Engineer: The target is a C2 domain-containing protein from Trypanosoma, possibly just one domain of it.

Target sequence: MGKLQVCICAARNLHEQSAPCMPDPYCCVRLGDTTYKTKIVNNTCNPVWNQTLRFYVADENTAHLCVELWTTDVITDGVLGSICLPLSGLTMGIIQDSWYLLSHSPTNAELRIRLLACDFGKQPHPNQRWKITNDINNCSVLAADEKLSAAAPALMA

Starting minibinder: GPGDLRLEETSGDPRDWLYYYVDRRGRERSRTYAEVLARFRRLYRNNVNPATGRPLTDAEIDALFAEKLARAIERIRAARAQ

Folding the sequences together gives this model.
Amino acid sequence: MGKLQVCICAARNLHEQSAPCMPDPYCCVRLGDTTYKTKIVNNTCNPVWNQTLRFYVADENTAHLCVELWTTDVITDGVLGSICLPLSGLTMGIIQDSWYLLSHSPTNAELRIRLLACDFGKQPHPNQRWKITNDINNCSVLAADEKLSAAAPALMA
Amino acid sequence: GPGDLRLEETSGDPRDWLYYYVDRRGRERSRTYAEVLARFRRLYRNNVNPATGRPLTDAEIDALFAEKLARAIERIRAARAQ
Repeated sequence: MGKLQVCICAARNLHEQSAPCMPDPYCCVRLGDTTYKTKIVNNTCNPVWNQTLRFYVADENTAHLCVELWTTDVITDGVLGSICLPLSGLTMGIIQDSWYLLSHSPTNAELRIRLLACDFGKQPHPNQRWKITNDINNCSVLAADEKLSAAAPALMA
Repeated sequence: GPGDLRLEETSGDPRDWLYYYVDRRGRERSRTYAEVLARFRRLYRNNVNPATGRPLTDAEIDALFAEKLARAIERIRAARAQ
């Protein structure tokens, strides 16, 4: 079975214009029969969790990582949005780090998720070998990739 | 939804009340004060206080609960007065 690392990093744009108070967001994260919940971040429309989760993947061609964004409420909880991500496009050893637009979100909320297929997926191109890792929290790879993405010139020499 | 919440105010003390909500199947359900508090404590037990970097204490959880419950009661009463 394949090994997947997931970081539920952050969400943004959770503010409902008519809501009297800010939410207390958390995520429910599911792959097959395995489910995790993140911690609750109180009173924010821009929560940061940075919570790493690990899954076993039986078949990367059919598997989807499904995430529901919730808010606590004192009497009962509510759903703020959701997304399901296929694993079939992942490149082995390469962190995929993106903001994803949530379905069923009245505020067009986005969720930042990192995915790392440790031992399955497409073979990385030789020019990606410098960023191959087995640790989704590899600081050197993440910092270098952010610098390259943010400062990438339109004209490569 | 907001219209799905209601209070059974059996006394002047919120600790005596029933707290009603509508579940995902559309059925009205209720919780006692003790059940609402127990659920809240379970949800917040492992949360970290961002100001201190430490887990929330029982006192901090109970204070947060009291504040949020008071706001919820106020909202429900305001909605019914309209």

Where is the site?

Analyst: Mostly on target loops, including T72 to D77, where hydrophobic V74 and I75 lie between acidic residues, and K39, I40 and N42. Nearby strands add residues such as K37 and E68. All structures and outcomes here are computed predictions of the interface, not measurements.

Engineer: The first round is L5Q+V36L. Binder loop residue L5 rests on target I75, and V36, in helix 1, on target V74. Is this favourable or unfavourable for binding?

Analyst: Favourable, by prediction, so it becomes the current lead. Q5 stays against I75 and hydrogen bonds to target D73, while L36 reaches I75. Either the added polar bond or leucine's longer reach could be responsible.

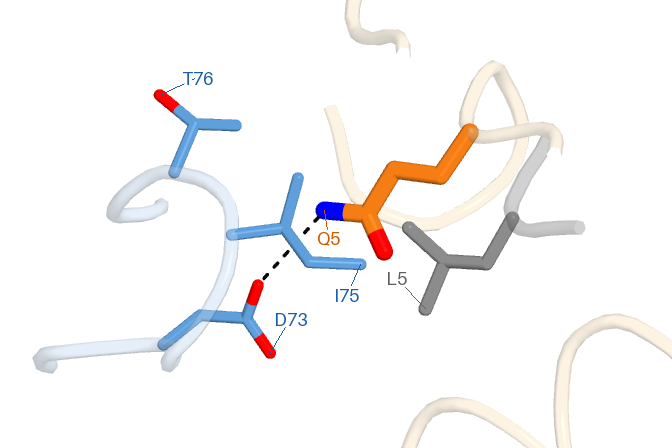
L5Q beside target D73, I75 and T76, with the old side chain gray, the new one orange and target residues blue. Each close-up shows one of several predicted models, with close polar atoms joined by dashes; only those that persist from model to model count as bonds in the text.

Engineer: Binder A72, in helix 2, only grazes target V74 and I75. After A72V, how well does it bind?

Analyst: Probably about as well as before, so the lead stands. Valine meets both residues, but extra hydrophobic contact alone seems to add little here.

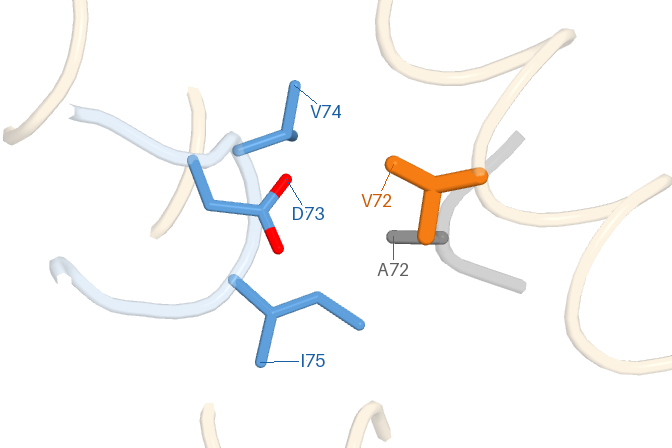
A72V with target D73, V74 and I75.

Engineer: Binder loop residue V48 has no consistent partner. How does V48D compare with the current lead?

Analyst: It is predicted to bind more tightly and takes over. D48 forms a salt bridge with target K39, which binder N47 now also touches. Giving that lysine an opposite charge is the likely benefit.

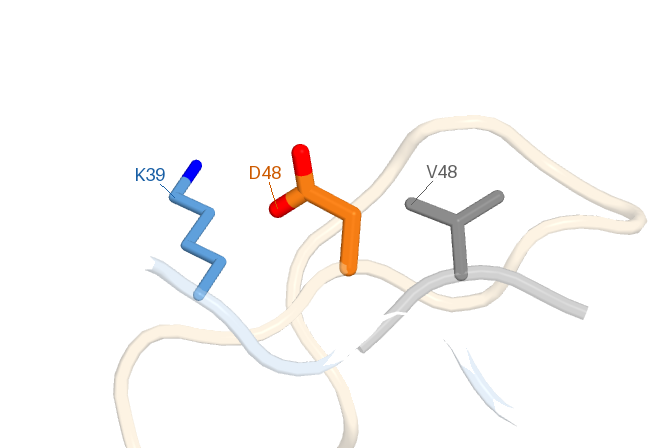
V48D with target K39.

Engineer: Binder Q5 bonds to target D73, and both Q5 and L36 touch target I75. Is Q5L+L36V favourable?

Analyst: It is predicted to be strongly unfavourable. The D73 bond disappears and V36 returns to target V74, and small gains elsewhere don't compensate. This reversal supports keeping the pair, without showing which member matters more.

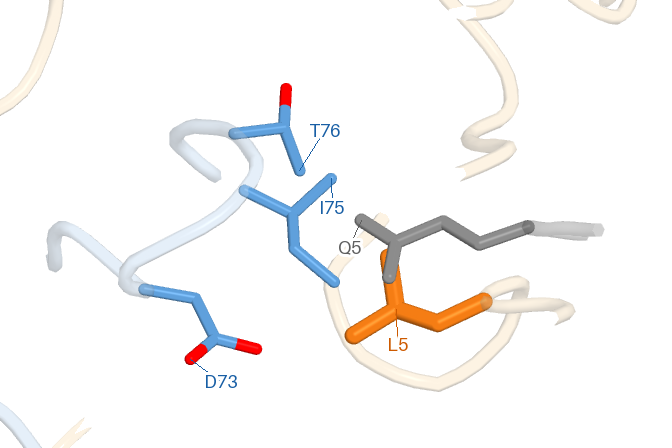
Q5L with target D73, I75 and T76.

Engineer: Binder L43, in helix 1, skims target I40 and D77. Binder loop residue N47 touches target K39 and I40 and bonds to the I40 backbone. How does L43P+N47F bind?

Analyst: Probably less well than before. P43 makes no lasting contact, and F47 moves to target N42, giving up the backbone bond. Binder Y44 loses N42, and Q5 its bond to target D73. Proline may also strain the helix, so the cause is unresolved.

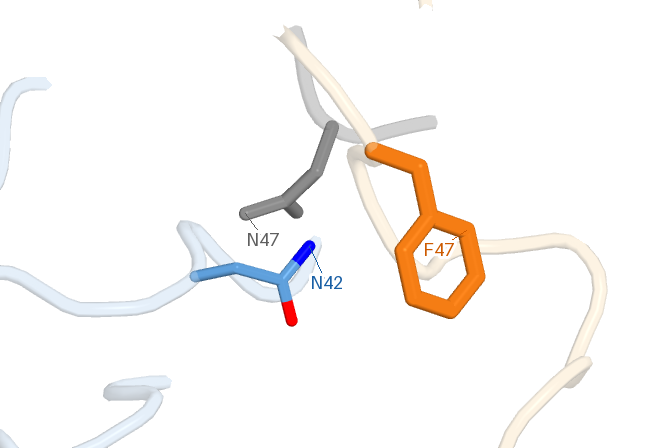
N47F with target N42, the old binder overlaid on the new pose.

Engineer: Back to binder A72, at the fringe of target V74 and I75. How does A72K compare?

Analyst: It is modelled to bind more tightly and becomes the current lead. K72 lies along both residues and forms a salt bridge with target D73, while binder R75 loses its own. Since valine was neutral, length and positive charge probably make the difference.

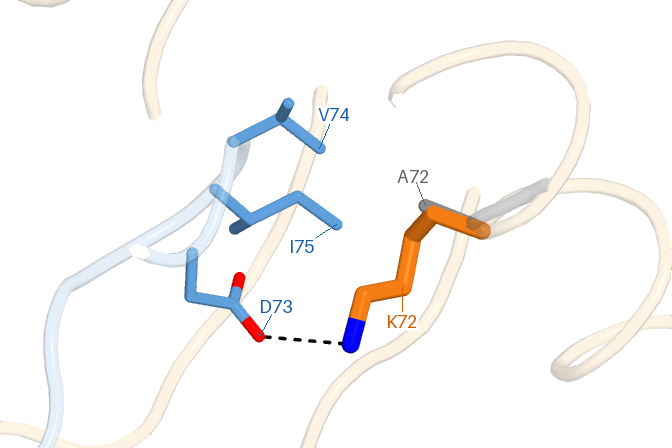
A72K with target D73, V74 and I75.

Engineer: Next is Y21F+N47L+K72A. Binder Y21, in strand 2, touches target I75 and T76; N47 bonds to the target I40 backbone; K72 pairs with target D73. Favourable or unfavourable?

Analyst: Unfavourable in the prediction. F21 keeps its contacts, but L47 touches I40 without bonding, A72 cannot form the salt bridge, and binder Q5 also releases D73. The lost polar contacts plausibly explain it, though no replacement is isolated.

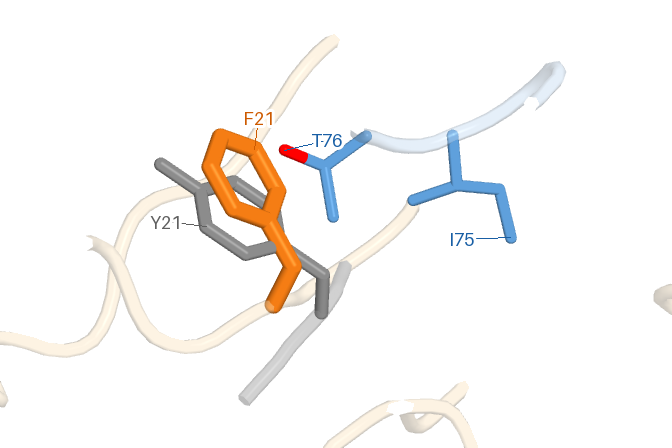
Y21F with target I75 and T76.

Engineer: Binder Y44, in helix 1, nestles against target I40, N42 and T72, hydrogen bonding to the latter two. How well does Y44N bind?

Analyst: Probably far less well. Asparagine retains only the N42 bond, and binder F40 and K68 slip off target V74. It appears too small to span the space the tyrosine fills.

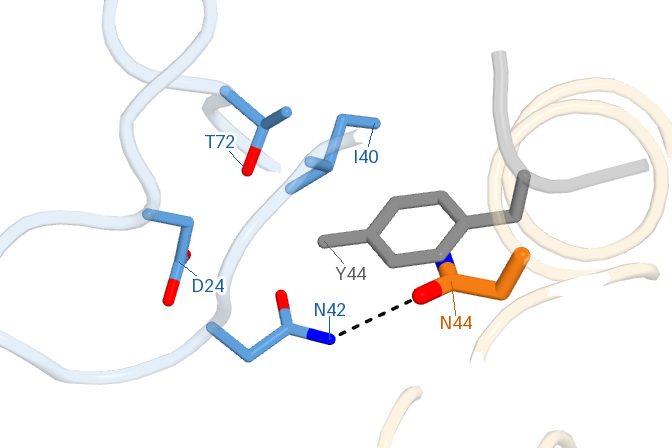
Y44N with target D24, I40, N42 and T72.

Engineer: How does Y21F+Y44Q+K72R compare? Binder Y21 meets target I75 and T76, Y44 spans target I40, N42 and T72, and K72 pairs with target D73.

Analyst: It is predicted to bind much more weakly than the lead. F21 and R72 preserve their predecessors' contacts, whereas Q44 keeps just the N42 bond. Given Y44N, the missing ring is the likeliest cause.

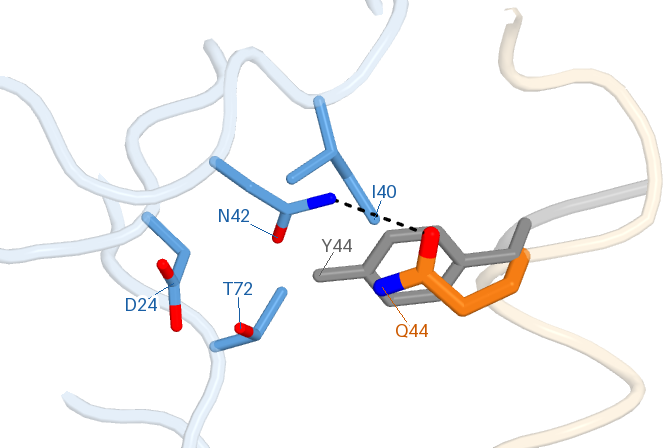
Y44Q with target D24, I40, N42 and T72.

Engineer: Binder N47 touches target I40 and bonds to its backbone. Is N47D favourable or unfavourable?

Analyst: Neither; it looks neutral in the model and isn't kept. D47 gains a salt bridge with target K37 but leaves I40, and binder D48 loses target K39. The gain and losses may cancel.

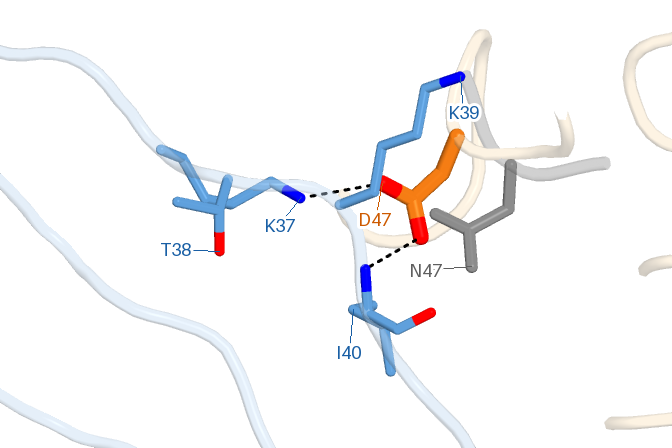
N47D with target K37, T38, K39 and I40.

Engineer: Binder loop residue R25 has no regular target contact. After R25N, how well does it bind?

Analyst: Probably about the same, and the lead stays. N25 is equally unengaged. Binder R31 gains a hydrogen bond to target T76, with no evident benefit.

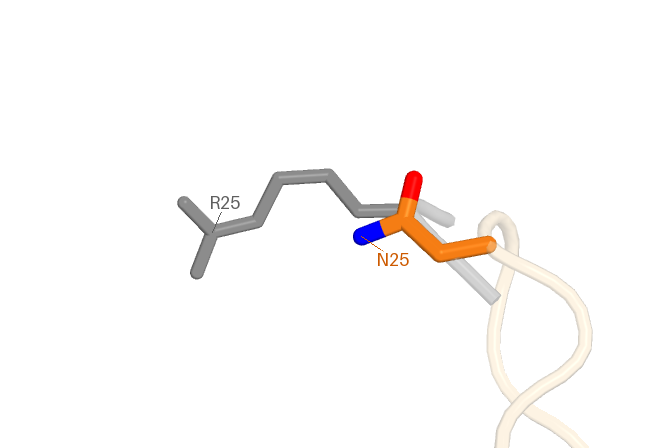
R25N, with no target residue near enough to draw.

Engineer: Binder P2 sits in a loop, off the interface. How does P2V compare?

Analyst: It is expected to bind just as the lead does, so it isn't adopted. Valine finds no partner either, which probably explains the indifference.

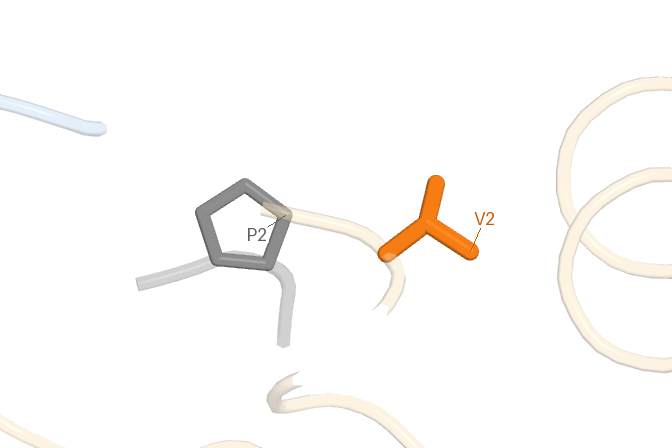
P2V, with no target residue close enough to show.

Engineer: Now P2V+N46D+A66E. Binder P2 and helix 2 residue A66 lack steady partners, and loop residue N46 brushes target K39. Favourable or unfavourable?

Analyst: Favourable, as computed, and all three enter the current lead. V2 and E66 remain unengaged and D46 still only brushes K39, but binder L43 gains a backbone hydrogen bond to target K37. P2V was neutral alone, which points toward the acidic replacements. Attraction to the target's lysines might help, though their direct contacts don't explain the gain.

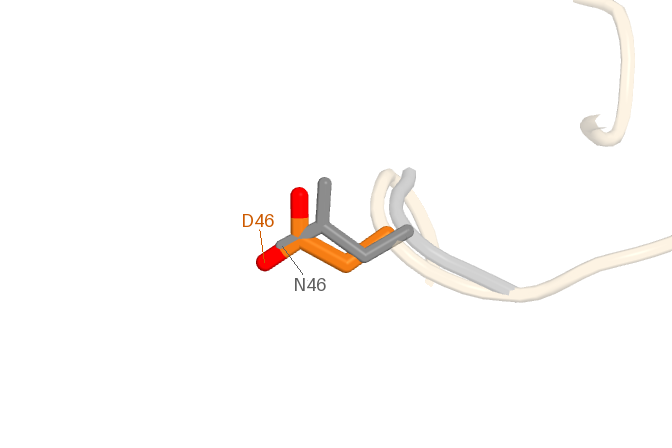
N46D, with no target residue within drawing range.

Engineer: In binder strand 2, Y19 touches target I75, and Y21 touches I75 and T76. How well does Y19I+Y21W bind?

Analyst: Probably less well than before. Both keep those partners, but binder Q5 loses its bond to target D73, and binder R24 its salt bridge with target E68. The altered shapes may shift the fit.

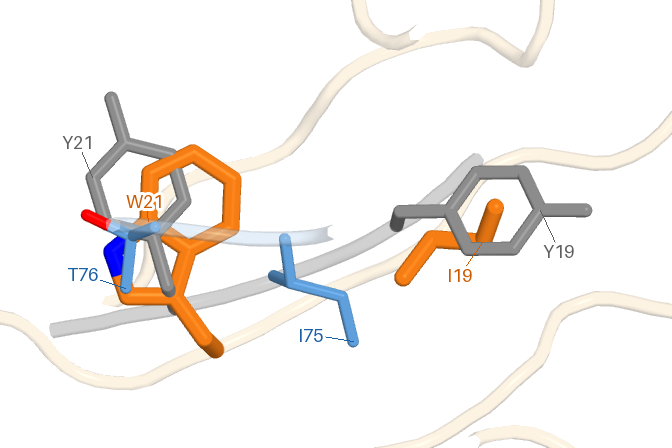
Y19I and Y21W with target I75 and T76.

Engineer: Binder R75, in helix 2, now leans on target P20. How does R75Y compare?

Analyst: Predicted binding matches the lead, which stays. Tyrosine leans on P20 too, suggesting this contact doesn't need a charge.

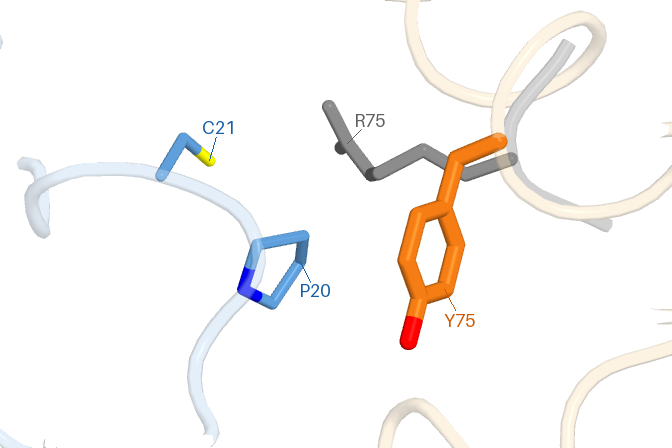
R75Y with target P20 and C21.

Engineer: Binder D46 makes only glancing contact with target K39. Is D46W favourable or unfavourable?

Analyst: Unfavourable, by prediction. Tryptophan gains no firmer contact, and the backbone bond from binder L43 to target K37 disappears. That bond arrived in the round that introduced D46, so aspartate may support this region indirectly.

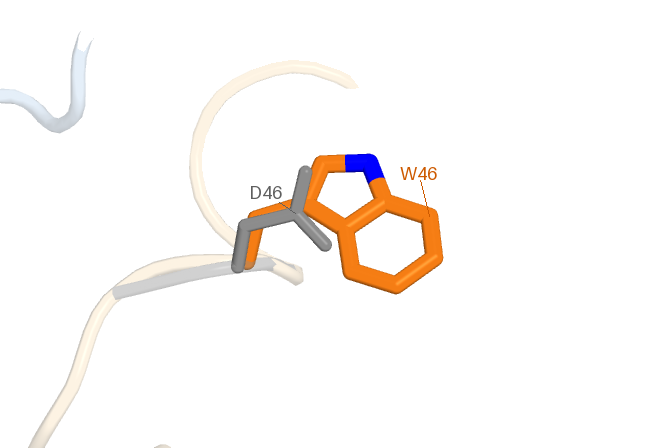
D46W, with no target residue near enough to appear.

Engineer: Binder L36 rests against target I75. After L36K, how well does it bind?

Analyst: Probably less well. K36 still touches I75 and bonds to its backbone, but binder R31 loses its bond to that backbone. The exchange may gain nothing while putting a charge beside a hydrophobic side chain.

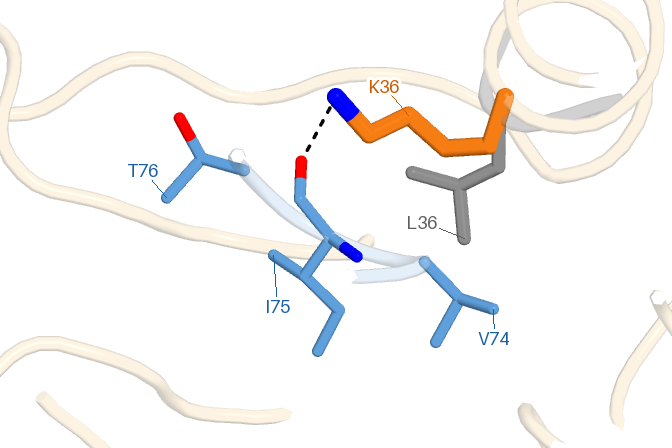
L36K with target V74, I75 and T76.

Engineer: Binder loop residue A51 has no stable target contact. How does A51E compare?

Analyst: It is predicted to bind like the lead and isn't kept. E51 finds no partner, so negative charge apparently doesn't help just anywhere.

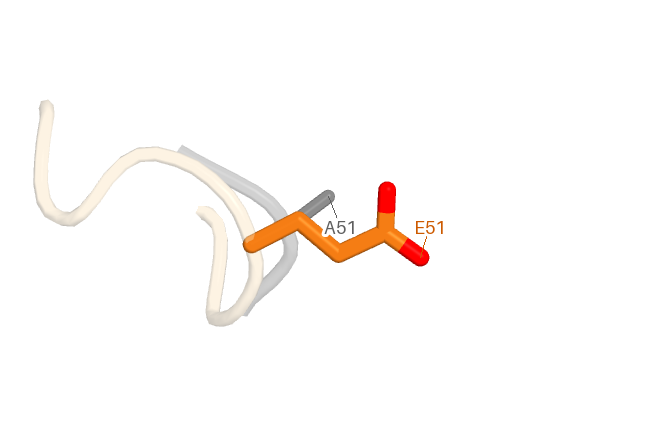
A51E, with no target residue close enough to draw.

Engineer: Which design is best overall?

Analyst: The current lead, carrying P2V+L5Q+V36L+N46D+V48D+A66E+A72K. Its interface is confidently modelled, and it is predicted to bind far better than the start.

Final sequence: GVGDQRLEETSGDPRDWLYYYVDRRGRERSRTYAELLARFRRLYRDNDNPATGRPLTDAEIDALFEEKLARKIERIRAARAQ

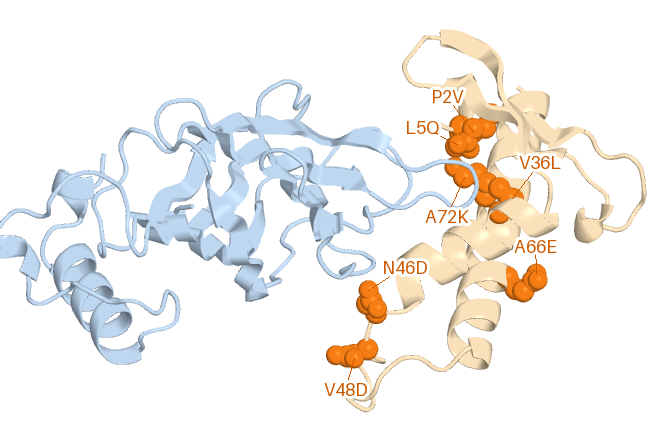
The final complex, with the target pale blue, the binder pale orange and side chains that differ from the start as orange spheres.

Engineer: What does this target want from a binder?

Analyst: The predictions favour hydrophobic cover for target V74 and I75, ringed by polar partners. Binder Y19, Y21 and L36 surround I75, while F65 and L69 meet V74. Binder Q5 and K72 combine contact with that patch and bonding to target D73. Binder R31 and R39 hold the I75 backbone, with R39 also pairing with target D77.

On the neighbouring surface, they favour tyrosine at binder 44, spanning target I40, N42 and T72, a small polar residue at 47, and aspartate at 48, facing target K39, and probably at 46.

They disfavour smaller amides at binder 44, lysine at 36, tryptophan at 46 and undoing Q5 and L36 together. Combinations that strip polar bonds from 47 or reshape 19 and 21 together also fare worse, while the single replacements tried at 2, 25, 51 and 75 make little predicted difference.